Engineer: How does a small protein grip a surface where positive and negative charges crowd around exposed hydrophobic side chains? That is the problem at this site on an archaeal NADPH-dependent FMN reductase-like domain-containing protein.

The target: MRTRILGISGSPRINSNTSTLIETALESAKKEDALIEFIALSSFDIRECKHCNECTQLGKCIQEDDLNQIAERMALADGIIFGSPDHFASVAAPLKNLMDRTGRFLHLEGKVGCGFAVGRRSGVDHSLTSIIFYMMVKEMILPGGVYWPIGFALNPGDIRADTEAMAMATQMGKRVAQMASILVKNPVPWLHEPRPLGHKARFGDEWK

The starting minibinder, 75 residues long: VKVYEEDGEKIIIIKGVILRVDDEEVRPPYRGGKKVTVDIDKDDDNKVTVTIVDLNDPDGSTTVIEFEKSDKEIN

This is the structural model for those sequences.
Amino acid sequence: MRTRILGISGSPRINSNTSTLIETALESAKKEDALIEFIALSSFDIRECKHCNECTQLGKCIQEDDLNQIAERMALADGIIFGSPDHFASVAAPLKNLMDRTGRFLHLEGKVGCGFAVGRRSGVDHSLTSIIFYMMVKEMILPGGVYWPIGFALNPGDIRADTEAMAMATQMGKRVAQMASILVKNPVPWLHEPRPLGHKARFGDEWK
Amino acid sequence: VKVYEEDGEKIIIIKGVILRVDDEEVRPPYRGGKKVTVDIDKDDDNKVTVTIVDLNDPDGSTTVIEFEKSDKEIN
Repeated sequence: MRTRILGISGSPRINSNTSTLIETALESAKKEDALIEFIALSSFDIRECKHCNECTQLGKCIQEDDLNQIAERMALADGIIFGSPDHFASVAAPLKNLMDRTGRFLHLEGKVGCGFAVGRRSGVDHSLTSIIFYMMVKEMILPGGVYWPIGFALNPGDIRADTEAMAMATQMGKRVAQMASILVKNPVPWLHEPRPLGHKARFGDEWK
Repeated sequence: VKVYEEDGEKIIIIKGVILRVDDEEVRPPYRGGKKVTVDIDKDDDNKVTVTIVDLNDPDGSTTVIEFEKSDKEIN
């Protein structure tokens, strides 16, 4: 079976500096014989989380928008490359809505994850760490890179002049595909370990 | 239950569990403390039995689901 690598752009624009980095990474993954897919969240209706907690029993969100179809594509992927513009030292709202609404029900454990952030100036690291923390709590496996996967740009297309960011996108796309290929064939032994039960009593809700 | 094909793989979706099957392999679903086993009937490769054991519930029962695969989405 060929590995599936999914790129997800949180940019409100379909053609953005963020999408350029993700597509560059996906092209590298394709050269590693991966099946690639790209999703621009701006093309979908993804509303905010209402904190109803219905998804924990259902395995999907109850809201009648585009969230669940994207969650199915994420679940099919062996690796996921997230990217966002920096919006006031945080991810863009579409990606935040996706993370909030998938976090309780979607199983990503053992999948390979990578994040990118793009901004004009300081704050980009903060946006990247938001993506990293989502991937960590979802128990994804994150390959390292030479530098942080960040880029600097002002106008659409400017990211191509950030030669370090473009090189990081190429490297990270390759590493995501290579690691996903290994882990599909050799799953981590803790993937099926039971979760601690004590968290249920502490928070009042059952965690699974 | 959804059953369809994509890129040479059979995709089976059962209550949020996604299975990817080609001619010779089933990829194990990565599902937070659940052990999933898939058996394809040797006499009818359209009959699939999925066994799900929730390792997070030491008193939990084994869930067994039998269904027939089709070339069309069922649900």

Analyst: Every structure here is predicted, and every outcome is inferred from those models rather than measured.

Engineer: Binder Asp22 and Glu25, on neighboring strands, both rest against target Met1. What do Asp22→Met and Glu25→Met do?

Analyst: They bring a large predicted loss, with no reliable placement of the binder. The acids may suit the positively charged surroundings of the target's amino terminus better than hydrophobic side chains do.

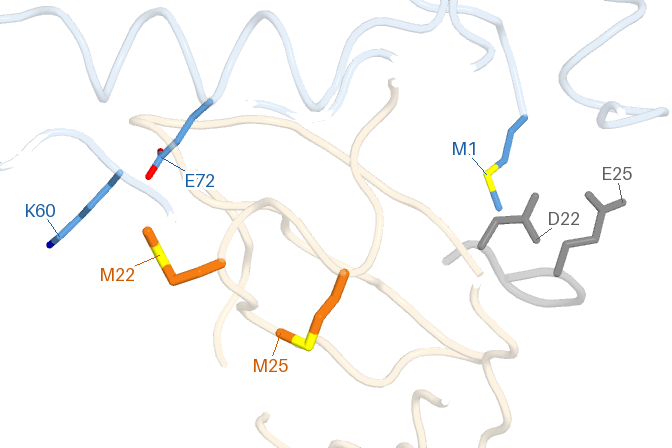
Asp22→Met and Glu25→Met overlaid on the starting pose near target Met1, with old side chains gray, new ones orange and target residues blue. Each close-up shows one of several predicted models, with close polar atoms joined by dashes; only those that persist from model to model count as bonds in the text.

Engineer: On the first strand, Lys2 forms a salt bridge with target Glu72, and Glu6 with target Arg4 and Arg73. What about Lys2→Met with Glu6→Trp?

Analyst: That design ranks far worse, and its docking is uncertain. Neutral side chains cannot form those salt bridges, which probably matters.

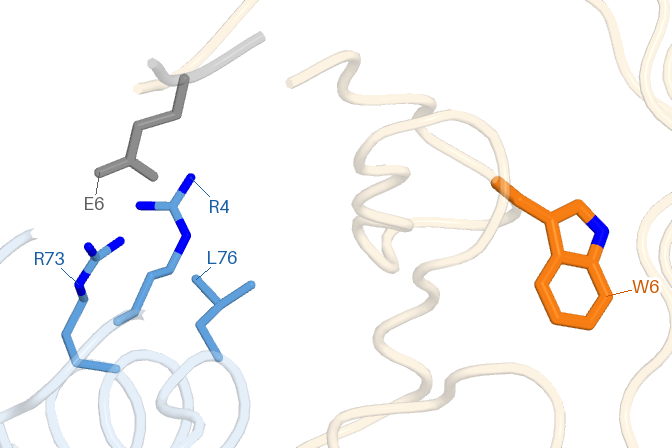
Glu6→Trp overlaid on the starting pose beside target Arg4, Arg73 and Leu76.

Engineer: And Lys2→Phe with Glu6→Lys, at the same salt bridges?

Analyst: This is computed to be strongly unfavorable, with no dependable bound arrangement. Lysine could be repelled by the target's arginines, though simply losing the bridges would explain both designs.

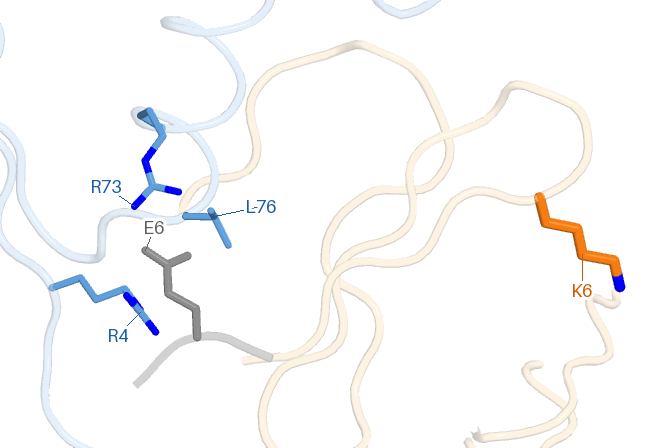
Glu6→Lys overlaid on the starting pose beside target Arg4, Arg73 and Leu76.

Engineer: In the binder's loops, Arg31 touches target His107 near target Lys111, while Lys72 has no lasting contact. How do Arg31→Trp and Lys72→Asp fare?

Analyst: They rank far worse, leaving the complex ill defined. Any relief of repulsion from Lys111 may be outweighed by tryptophan's bulk or by the other change.

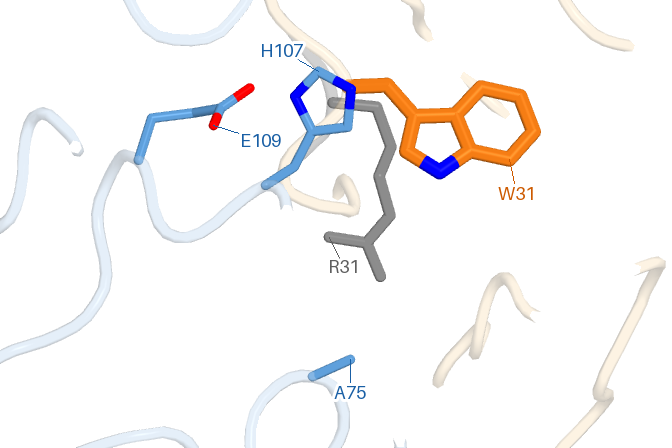
Arg31→Trp overlaid on the starting pose near target Ala75, His107 and Glu109.

Engineer: Binder Asp7 and Glu9 both pair with target Arg4, and touch target Leu35 and Met1 respectively. What follows from Asp7→Lys and Glu9→Arg?

Analyst: A large predicted loss. The binder finds no convincing position, plausibly because positive charges now face the arginine.

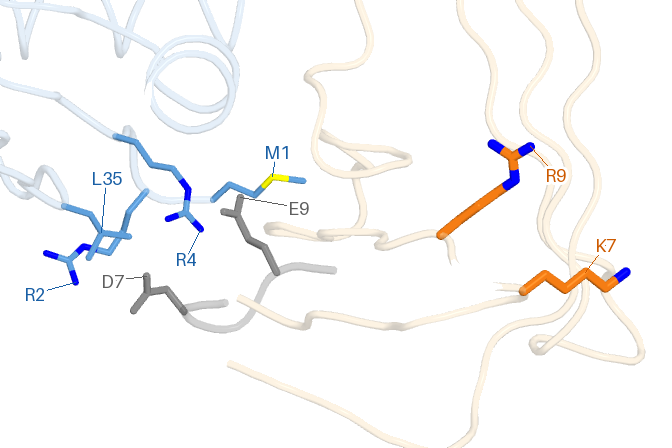
Asp7→Lys and Glu9→Arg overlaid on the starting pose around target Met1, Arg4 and Leu35.

Engineer: Suppose Glu9→Arg comes with Asn56→Tyr. That loop asparagine lies against target Pro194 and Arg195, hydrogen-bonding to the latter's backbone.

Analyst: The design ranks far worse, and its contacts are unresolved. The charge reversal near target Arg4 is again a suspect, but tyrosine may contribute.

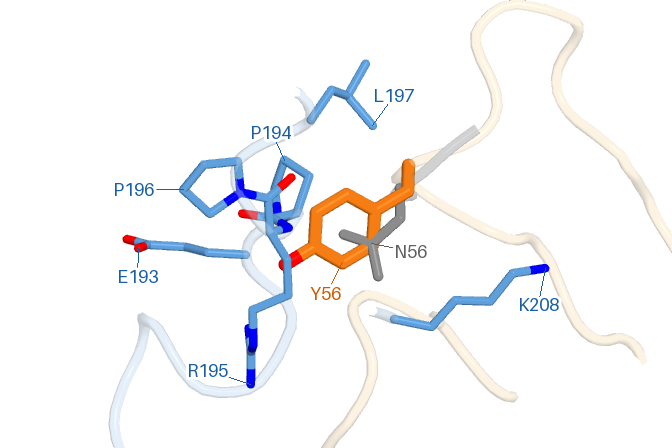
Asn56→Tyr overlaid on the starting pose near target Pro194 and Arg195.

Engineer: What about Asp22→Tyr, beside target Met1, with Leu55→Tyr, where a loop leucine grazes target His192 and Pro194?

Analyst: That is computed to be unfavorable, with no clear binding mode. The rings may fit poorly, or the lost acid may matter.

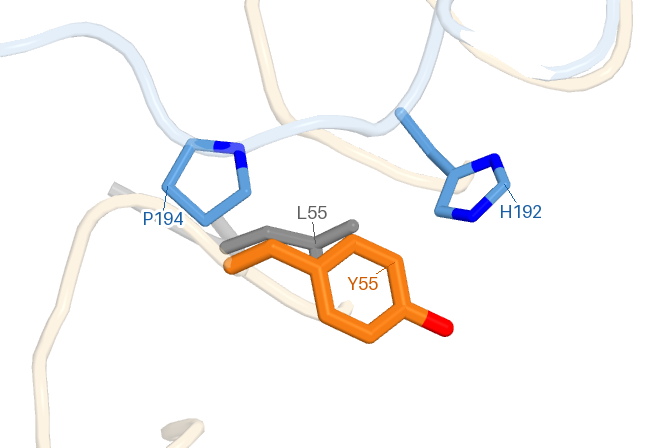
Leu55→Tyr beside target His192 and Pro194.

Engineer: On the third strand, Arg20 pairs with target Asp78 and hydrogen-bonds to the target backbone at Arg2 and Leu76. How does Arg20→His with Leu55→Ser do?

Analyst: It ranks worse and cannot be placed with confidence. Histidine, shorter and mostly neutral, probably cannot reproduce arginine's network, although its effect is not isolated.

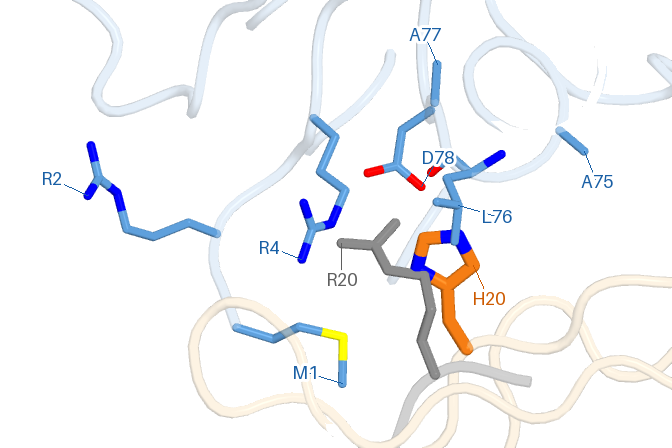
Arg20→His among target Arg2, Arg4, Leu76 and Asp78.

Engineer: Tyr30, on the fourth strand, contacts target Glu109, Pro187 and Leu191 and hydrogen-bonds to the target backbone at Leu183. What of Tyr30→Asn with Leu55→Asn?

Analyst: A predicted loss, with the docking left in doubt. Both changes give up nonpolar surface, which may be the cost.

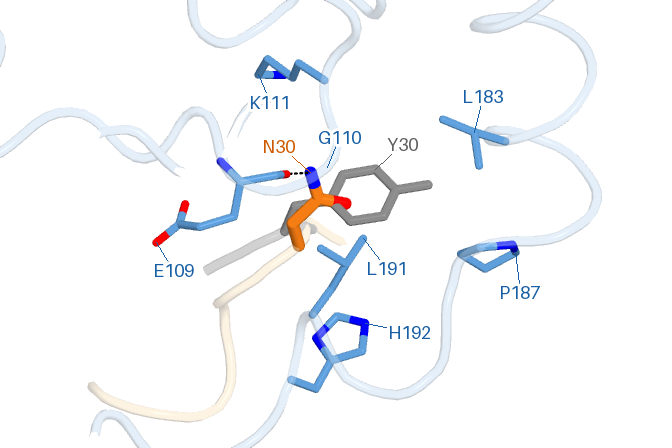
Tyr30→Asn near target Glu109, Leu183, Pro187 and Leu191.

Engineer: In a binder loop, Gly33 skims target residues Leu191 to Glu193, and the Lys34 backbone hydrogen-bonds to target His192. What happens with Gly33→Gln and Lys34→Ile?

Analyst: The design ranks far worse, and no trustworthy complex emerges. The loop may need glycine's flexibility, or may accommodate branched isoleucine poorly.

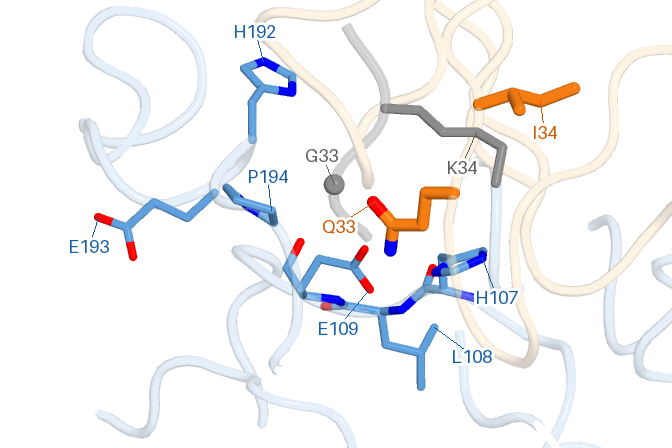
Gly33→Gln and Lys34→Ile overlaid on the starting pose near target His192 and Glu193.

Engineer: Binder loop residues Glu24 and Gly60 have no consistent target partners. What do Glu24→Asp and Gly60→Lys bring?

Analyst: A predicted gain, so both carry forward in the current lead. Neither new residue steadily touches the target. Elsewhere, binder Tyr30 meets target Gly110 and binder Gly33 gains a backbone hydrogen bond with target Glu193, while binder Arg20 loses its bond to target Leu76. The contacts offer no direct explanation.

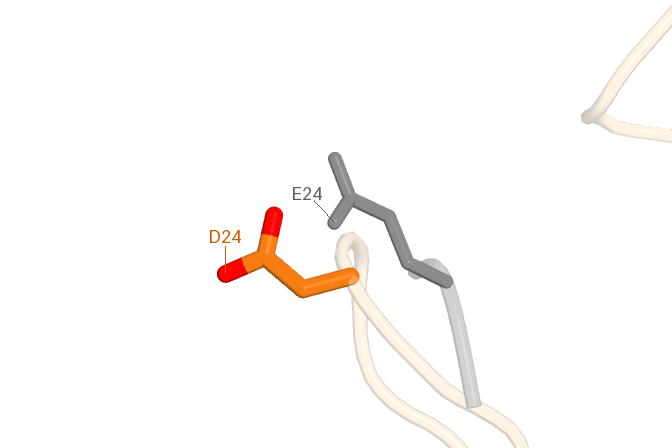
Glu24→Asp, with no target residue close enough to draw.

Engineer: In the current lead, Glu9 pairs with target Arg4, and Glu25 hydrogen-bonds to the backbone of target Met1. How about Glu9→Arg with Glu25→Lys?

Analyst: It is computed to be strongly unfavorable, with no settled pose. Every design containing Glu9→Arg suggests that this basic patch prefers acids, though that change never appears alone.

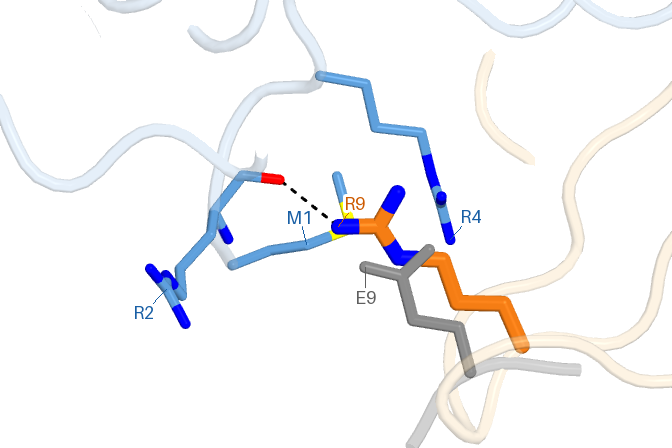
Glu9→Arg beside target Met1, Arg2 and Arg4.

Engineer: Binder Arg27 pairs with target Asp78, touches target Met1 and Val184, and hydrogen-bonds to the Met1 backbone. Binder Lys35 brushes target His192. What about Arg27→Lys and Lys35→Thr, both on strands?

Analyst: They rank far worse, and the interface becomes uncertain. Lysine keeps the charge, so arginine's reach and branched hydrogen bonding may matter, unless threonine is responsible.

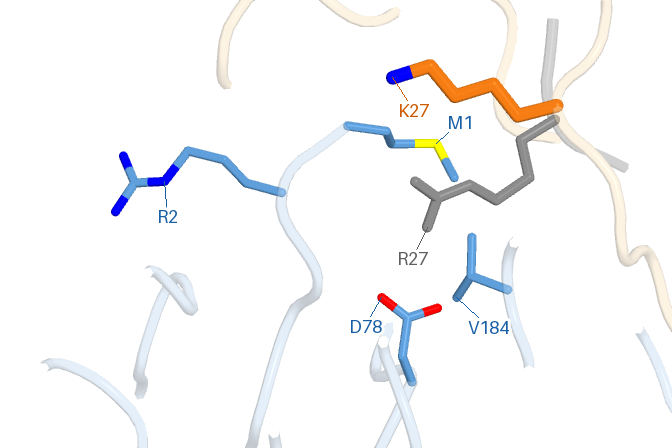
Arg27→Lys near target Met1, Asp78 and Val184.

Engineer: Pro29, on the fourth strand, has no steady contact, while binder Asn56 bonds to the backbone of target Arg195. What comes of Pro29→Val and Asn56→Asp?

Analyst: A large predicted gain, and both join the current lead. Val29 nestles against target Leu76, and its backbone hydrogen-bonds to target Lys111. Binder Tyr30 shifts onto target Ala75, Leu106 and His107, while Asp56 keeps the Arg195 bond. Some packing disappears, including binder Ile18 against Leu76. Removing proline may let the strand settle differently, and aspartate may complement the arginine, but their contributions cannot be separated.

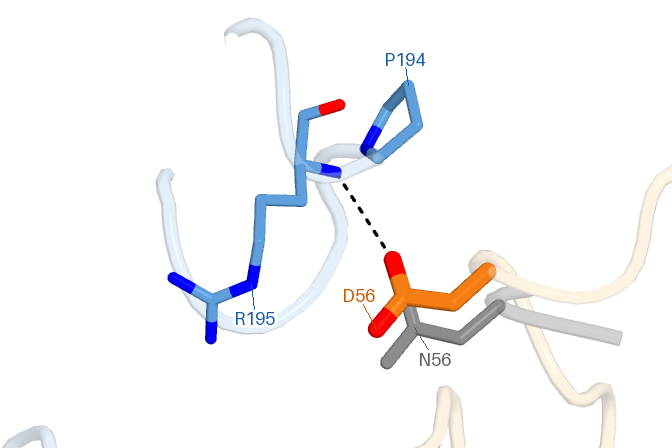
Asn56→Asp beside target Pro194 and Arg195.

Engineer: Binder Leu55 now lies along target His192, Glu193 and Pro194, and binder Lys2 still pairs with target Glu72. How do Lys2→His and Leu55→Arg compare?

Analyst: They rank far worse. His2 has no stable partner, and Arg55 keeps only His192, adding a bond to its backbone. Binder Val29 also loses its target contacts. New ones, such as a hydrogen bond from binder Tyr4 to Glu72, apparently do not compensate.

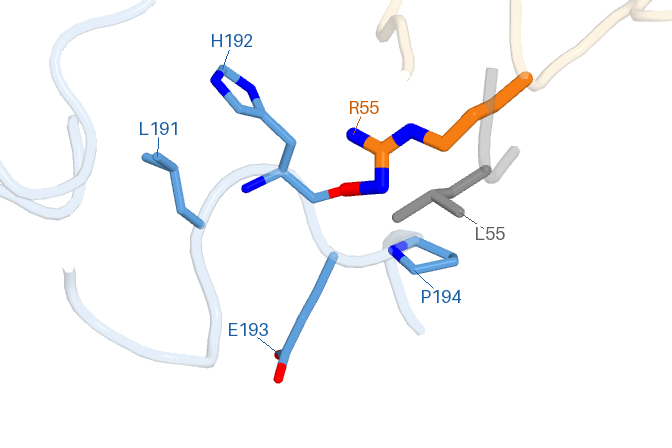
Leu55→Arg near target His192, Glu193 and Pro194.

Engineer: Besides its packing, binder Tyr30 hydrogen-bonds to the backbone of target His107, a residue that binder Gly32 just reaches. What about Tyr30→Asp with Gly32→Asn?

Analyst: That is computed to be unfavorable. Asp30 retains only target Ala75, Asn32 stays marginal, and binder Asp56 loses its bond to target Arg195. Aspartate is probably too short to replace the ring.

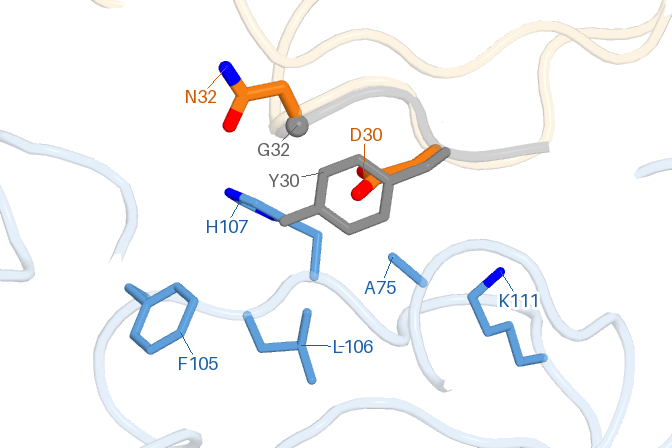
Tyr30→Asp and Gly32→Asn near target Ala75, Leu106 and His107.

Engineer: And Tyr30→Ser at that site, with Glu25→Asp where the binder leans on target Met1?

Analyst: A large predicted loss. Ser30 touches only target Ala75, Asp25 scarcely reaches Met1, and binder Ile13 leaves target Glu72. Shortening both side chains likely sacrifices useful packing.

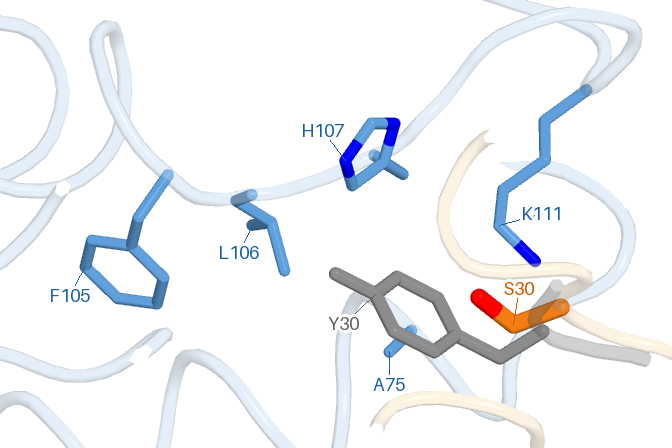
Tyr30→Ser near target Ala75, Leu106 and His107.

Engineer: What about Lys2→Asp, at the salt bridge to target Glu72, with Lys60→Met, at a loop position without steady contacts?

Analyst: It ranks worse. Neither new residue holds a target contact, and binder Ile13 again leaves Glu72. The missing positive charge is a likely cause, consistent with the other replacements of Lys2.

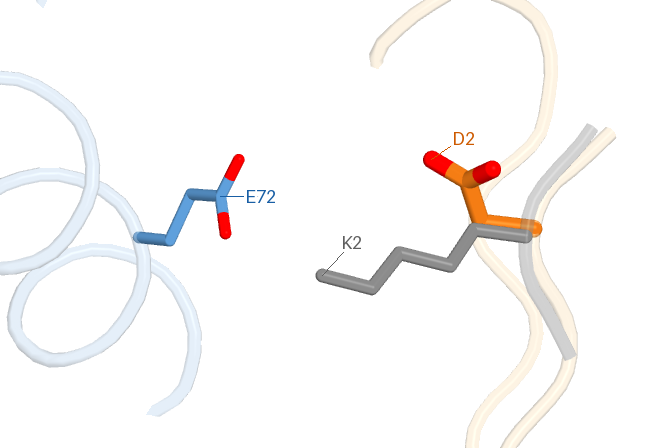
Lys2→Asp beside target Glu72.

Engineer: Which design comes out best overall?

Analyst: The one carrying Glu24→Asp, Pro29→Val, Asn56→Asp and Gly60→Lys. It ranks far better than the start, with a confidently predicted interface.

Its sequence: VKVYEEDGEKIIIIKGVILRVDDDEVRPVYRGGKKVTVDIDKDDDNKVTVTIVDLDDPDKSTTVIEFEKSDKEIN

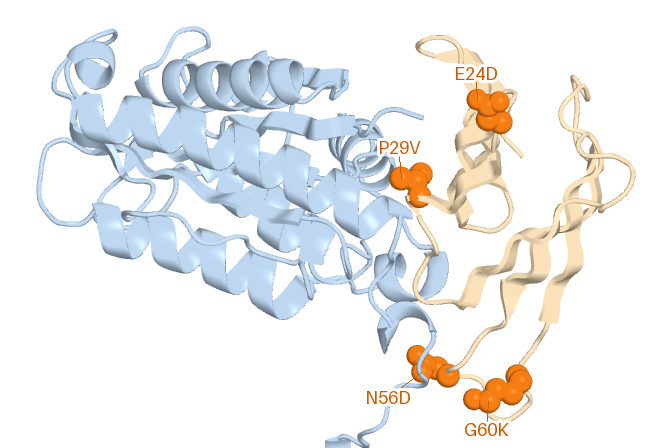
The final complex, with the target pale blue, the binder pale orange and side chains that differ from the start as orange spheres.

Engineer: So what does this target want from a binder?

Analyst: The changes come in pairs, so preferences at single positions are inferences. The predictions favor matched charges: binder Glu6, Asp7 and Glu9 around target Arg4, binder Lys2 opposite target Glu72, and binder Arg20 and Arg27 reaching target Asp78.

They also favor nonpolar packing between those charges: binder Ile11 and Val29 on target Leu76, the ring of binder Tyr30 across target Ala75, Leu106 and His107, and binder Leu55 against target His192 to Pro194. At the edges, the best model keeps a flexible Gly33, places Glu25 on target Met1 and bonds Asp56 to the backbone of target Arg195.

The predictions argue against reversing or neutralizing the paired charges, shortening the arginines, and trading Tyr30 or Leu55 for small polar side chains.